The target is the Stress responsive A/B Barrel Domain from an unclassified Ruminococcus.

Target sequence: MVRHVIIWDLKDELTAEQKREAAAKIKSGLEALKGVVEGLKEISVVTKILDTSNGSLMLDSVFEDEKALAYYADHPEHVKVKNYVATVVKSRKCVDYKI

Starting nanobody, numbered sequentially along the chain: QVQLVESGGGLVQAGGSLRLSCAASGRTSSLTDMGWFRQAQGKEREFVATILLLLDTTYYTNSVKGRFTISRDDATNTVYLQMNSLKPEDTAIYYCAARTLGRGGGLISAEGYLYWGQGTQVTVSS

The two are predicted to dock like this:
């Protein structure tokens, strides 16, 4: 299995309320993909984080294998959410590893 | 704390159309998805269509793509399922369902939906 983890920072120009709204949209859109994208085993977006954090939110997901992760990357339903994410984030860090 | 009431079911000839409605009441601001499942006699409940309320995007099971359209009216907290080109195999009890953020199971699994209507019968005759 493969774990796919992303940490995003939201754009500085967003208000606190706009950041909460953006985080909810990302969480709703990505978590909905479970059962839609073949090989996506687990998906969770963490939006309620402690003040000690220097990132804004985190995707934590598990795929059957590297092929399933590649299939997810360009899946049409995932792309709809990626397009929204691009409008609200300023930075993205990604860690992928075998489990 | 959320109630769902379906309407619009009935008997229709093959090739015909029906429009289902699902009115939501109560704490509807917490809802993230609303959609439709169906259950034919002797079969398991299956996903039909859903609308992701936060992103205003839709998803359909393959057997209904191009024939069914899900839509919403935010002013009335109502979701519609327009069913065209109906086939006898569409005969089922149709259930409206809704979920809140953070429920597991994804959008096509009944497990993820917290609120359910009582169901409305759709019968398609040949």

All structures here, and all judgments of whether binding rises, falls or holds steady, are computed rather than measured.

The first variant changes I to Y at position 108, in the binder's CDR3, and ranks worse than the reference, meaning the best design so far, here the starting one. I108 rests against G35 in a target loop. With tyrosine the binder cannot be placed reliably, so there are no new contacts to explain the result.

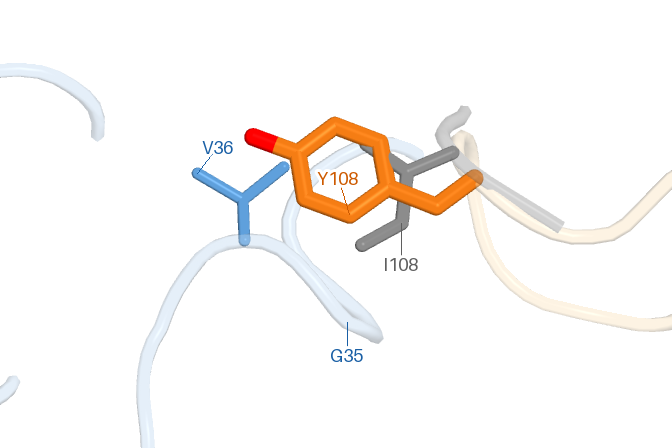
I to Y at position 108 near target G35 and V36, with the old side chain gray, the new one orange and target residues blue. Here and below, any dashes link polar atoms that lie close in one sampled model; the text goes by what most predictions agree on, which may be fewer bonds.

With Y to R at position 59, in CDR2, predicted binding is weaker. Y59 lies against the target's V36 and E77. Arginine could in principle pair with that glutamate, but the complex becomes uncertain, suggesting that a possible charge pair is a poor substitute for the tyrosine's fit.

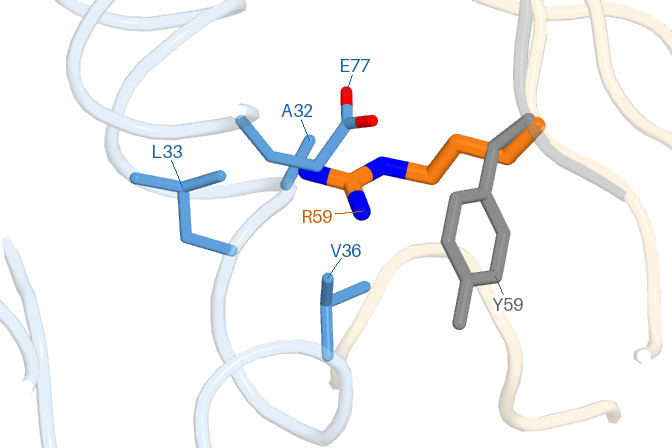
Y to R at position 59, overlaid on the reference pose, with target A32, L33, V36 and E77.

Combining T to I at position 32, in CDR1, with G to F at position 106, in CDR3, gives a variant that ranks worse. The binder's T32 only grazes target S28, while G106 skims target E31, A32 and K34. Both edits add hydrophobic bulk at the rim, and no dependable pose emerges. Either could be responsible.

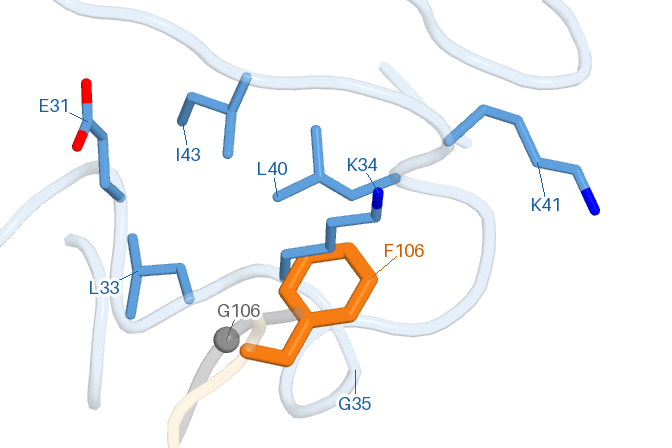
G to F at position 106, overlaid on the reference pose, with target E31, L33, K34, G35, L40, K41 and I43.

Changing R to A at position 103, in CDR3, is predicted to make the nanobody bind better, and this variant becomes the reference. Neither side chain keeps a steady contact with the target, so contacts do not explain the gain. Removing a positive charge may help near a lysine-rich surface, but that is conjecture.

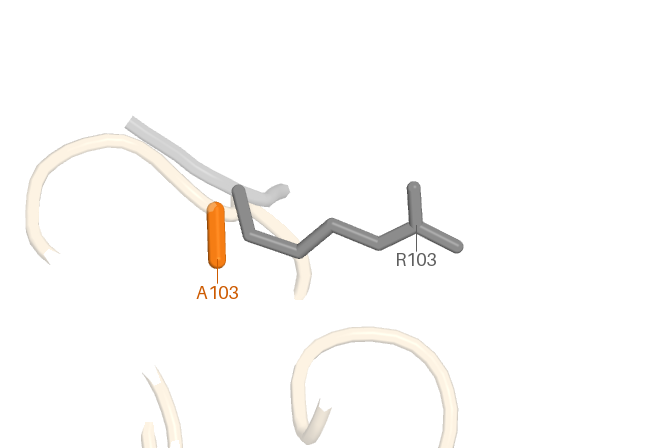
R to A at position 103, with no target residue near enough to be drawn.

The variant with T to I at position 57, in CDR2, ranks better, and the edit is carried forward. Both residues lean against K80 on a target helix. Lysine has a long hydrocarbon stem beneath its charged tip, and isoleucine probably suits that stem better than the smaller, more polar threonine does.

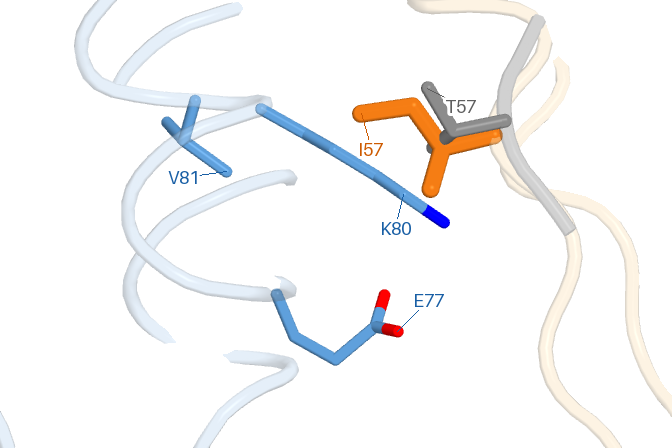
T to I at position 57, with target E77, K80 and V81.

After G to D at position 102, in CDR3, predicted binding is about the same, and the reference stays. The glycine brushes target K27 and E31, whereas aspartate forms a salt bridge with target K48. An exposed charge pair often yields little, since both partners give up favorable interactions with water, and that may be the case here.

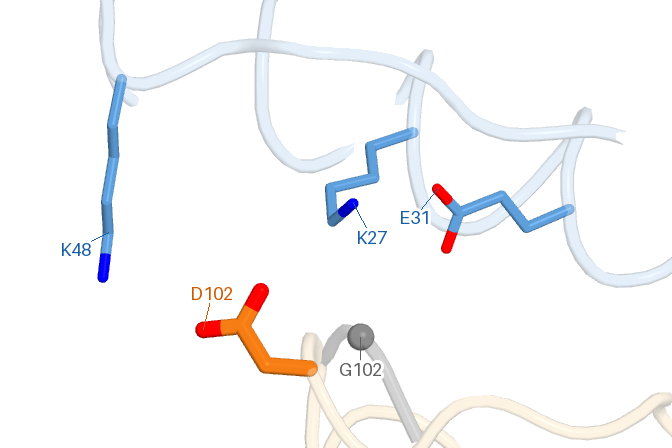
G to D at position 102, with target K27, E31 and K48.

The edit G to H at position 106 is predicted to make the nanobody bind more weakly. Glycine makes only glancing contact with target E31 and K34, while histidine settles against K34 and G35. More contact is therefore not automatically better. CDR3 may need glycine's small size or backbone freedom here, which would also fit the earlier variant containing phenylalanine.

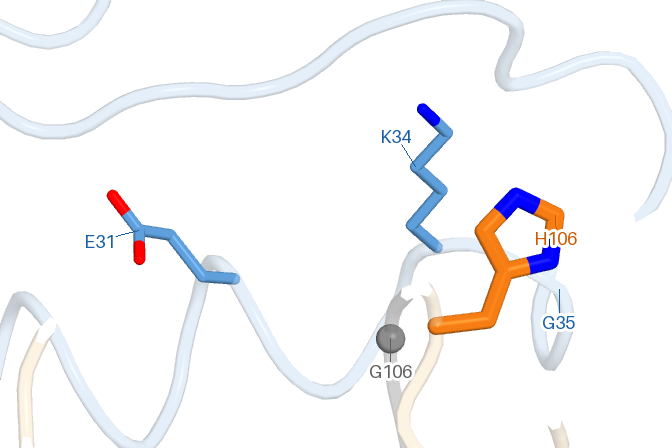
G to H at position 106, with target E31, K34 and G35.

A variant pairing D to E at position 33, in CDR1, with L to P at position 101, in CDR3, ranks far worse. The binder's D33 just reaches target S28, but L101 lies along A24, K27 and S28 of a target helix. The new pose is unreliable. Proline shortens the side chain and restricts the backbone, making it the likelier cause, although the edits are not separated.

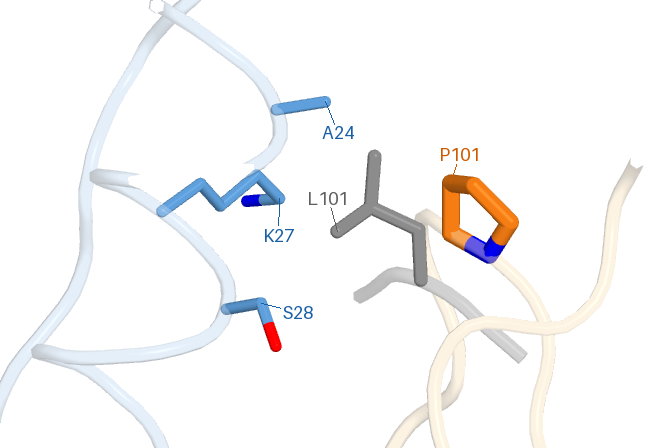
L to P at position 101, with target A24, K27 and S28.

With M to R at position 34, in CDR1, and I to Y at position 108, the nanobody is predicted to bind more tightly, and both edits enter the reference. Binder position 34 has no steady target contact before or after. At position 108, contact shifts from target G35 to V36, a reasonable hydrophobic partner for an aromatic ring. Yet the same tyrosine ranked worse in the starting design. Its effect may depend on R34 or the intervening edits, or R34 may supply the gain itself.

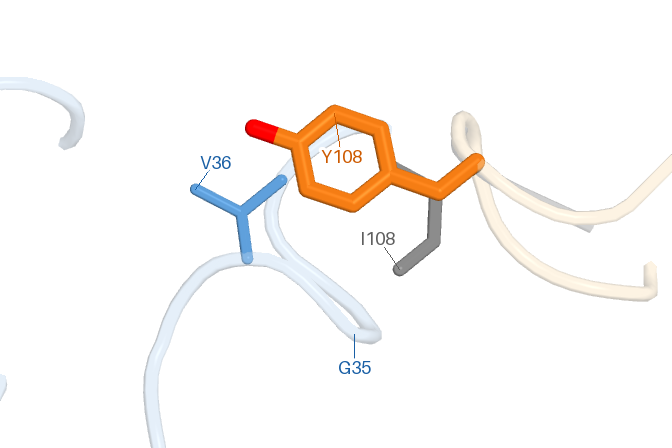
I to Y at position 108, with target G35 and V36.

Two CDR3 edits, L to G at position 107 and L to A at position 114, together rank far better and give the new reference. The side chain of L107 sits against target A32; G107 instead makes a backbone-to-backbone hydrogen bond with that residue. Glycine plausibly lets the loop approach closely enough to form it. Position 114 has no steady target contact in either form, but could influence loop shape, so the credit belongs to the pair.

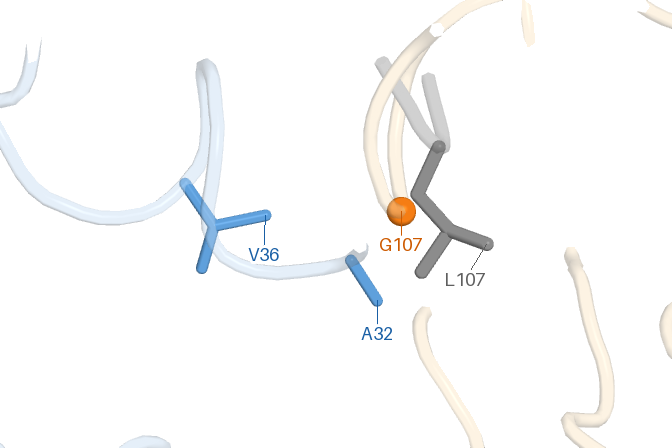
L to G at position 107, with target A32 and V36.

Predicted binding is far weaker with L to R at position 54, in CDR2. L54 covers target A24 and K25, where a methyl group and a lysine stem offer a small nonpolar patch. The arginine variant has no trustworthy placement. Its longer side chain may fit the patch poorly, and a positive charge beside K25 could add to the cost.

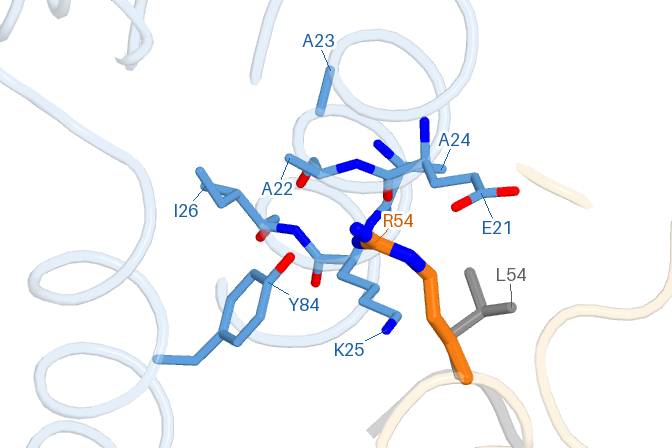
L to R at position 54, overlaid on the reference pose, with target E21, A22, A23, A24, K25, I26 and Y84.

Changing Y to K at position 108 leaves the ranking essentially unchanged, and the reference keeps tyrosine. Lysine also rests against target V36, presumably through its stem, although the contact between binder I57 and target K80 is lost elsewhere. In this background an aromatic ring at position 108 appears dispensable.

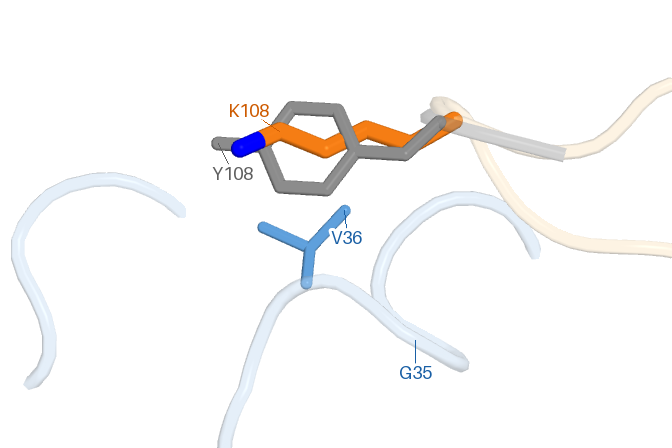
Y to K at position 108, with target G35 and V36.

The variant carrying L to D at position 55, in CDR2, and G to E at position 106 is predicted to bind far worse. L55 contacts target K25 and Y84, spanning two helices, while G106 lightly touches target E31, A32 and K34. The resulting pose is uncertain. Aspartate removes a hydrophobic surface, and glutamate adds bulk and negative charge near E31, so either edit could do harm.

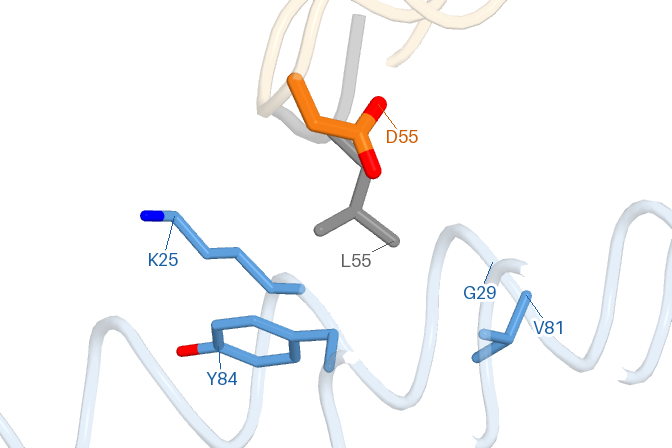
L to D at position 55, overlaid on the reference pose, with target K25, G29, V81 and Y84.

With L to Y at position 54, the nanobody ranks far worse. The leucine's contacts with target A24 and K25 give way to a complex that cannot be modelled with confidence. Tyrosine is uncharged, so charge alone cannot explain both substitutions tried here. A poor fit of larger side chains could.

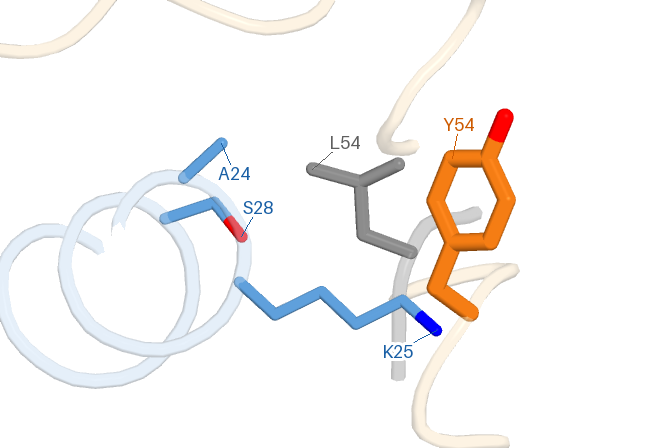
L to Y at position 54, with target A24, K25 and S28.

Making L to Y at position 52 together with Y to F at position 59, both in CDR2, leaves predicted binding far weaker. In the reference, L52 sits against target A32 and Y59 against target V36 and E77; the variant finds no reliable arrangement. A ring at position 52 may crowd the helix, while phenylalanine lacks a hydroxyl that could be useful near E77. Their effects cannot be told apart.

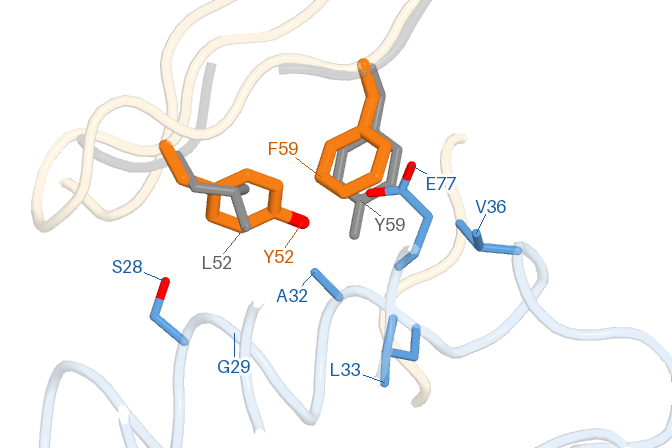
Y to F at position 59 and L to Y at position 52, overlaid on the reference pose, with target S28, G29, A32, L33, V36 and E77.

The combination of L to Y at position 101 and Y to T at position 108 ranks far worse. It alters both the contact with target A24, K27 and S28 and the contact with target V36, leaving the pose in doubt. Position 108 accepts lysine, which directs some suspicion toward position 101, but threonine may simply be too short to reach V36.

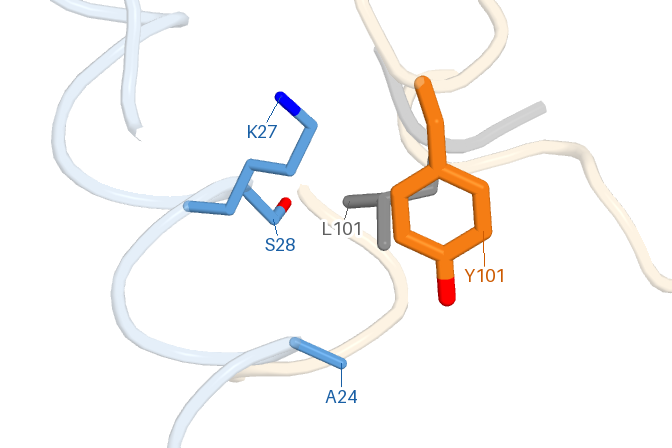
L to Y at position 101, with target A24, K27 and S28.

With L to I at position 54 and Y to T at position 59, the nanobody is predicted to bind far more weakly. The former contacts, with target A24 and K25 and with target V36 and E77, have no dependable counterparts. Isoleucine keeps leucine's size but branches closer to the backbone, and threonine gives up the ring. Either change of shape could be responsible.

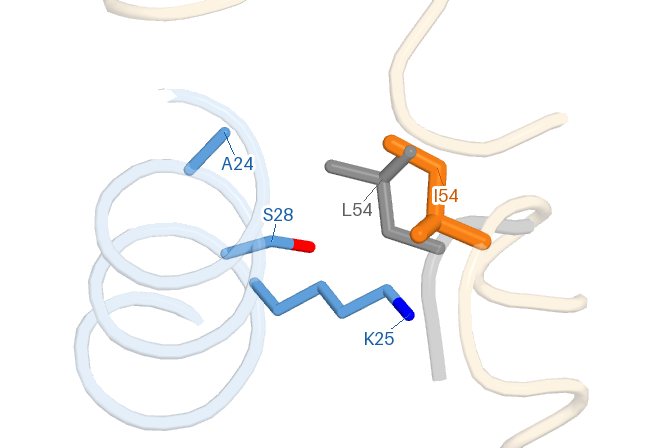
L to I at position 54, overlaid on the reference pose, with target A24, K25 and S28.

On its own, L to I at position 52 ranks far worse. L52 rests on target A32, and with isoleucine the binder's placement becomes uncertain. The two side chains have the same size and similar hydrophobicity, so the position seems to need leucine's particular shape, whether for meeting the helix or for supporting CDR2.

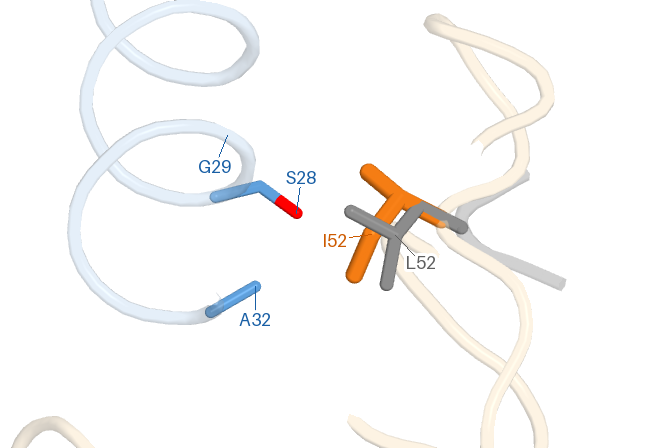
L to I at position 52, with target S28, G29 and A32.

The best design overall ranks far better than the start and has a confidently predicted interface. It carries M to R at position 34, T to I at position 57, R to A at position 103, L to G at position 107, I to Y at position 108 and L to A at position 114.

Final sequence: QVQLVESGGGLVQAGGSLRLSCAASGRTSSLTDRGWFRQAQGKEREFVATILLLLDITYYTNSVKGRFTISRDDATNTVYLQMNSLKPEDTAIYYCAARTLGAGGGGYSAEGYAYWGQGTQVTVSS

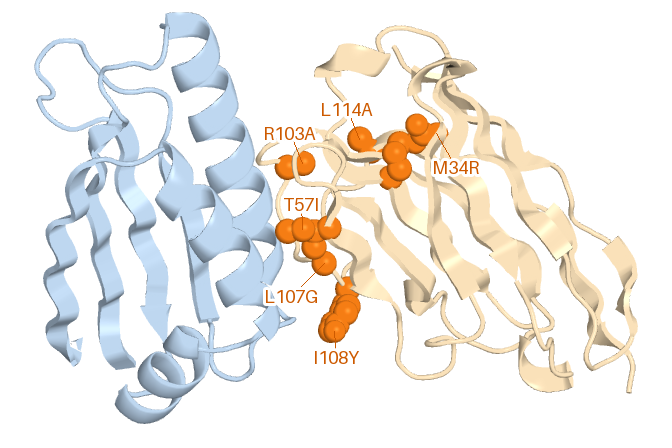
The final complex, with the target pale blue, the binder pale orange and side chains that differ from the start as orange spheres.

Against this target, the predictions favor closely fitted, mostly nonpolar side chains on two helices and a neighboring loop. In CDR2, that means L52 on target A32, L54 on A24 and K25, L55 on K25 and Y84, I57 on K80, and Y59 on V36 and E77. In CDR3, they favor L101 along target A24, K27 and S28, glycine at position 106, and a side chain such as tyrosine or lysine at position 108 to reach target V36. They also favor G107, with its backbone hydrogen bond to target A32, when accompanied by A114. The evidence for L55 and L101 comes only from paired edits.

The predictions argue against arginine or tyrosine at binder position 54, arginine at position 59, added bulk at position 106, and even the mild exchange of leucine for isoleucine at position 52. A salt bridge to target K48 brings no predicted gain. Although the target surface is rich in lysine and glutamate, the modelled binder does best by fitting against their stems and the small residues between them.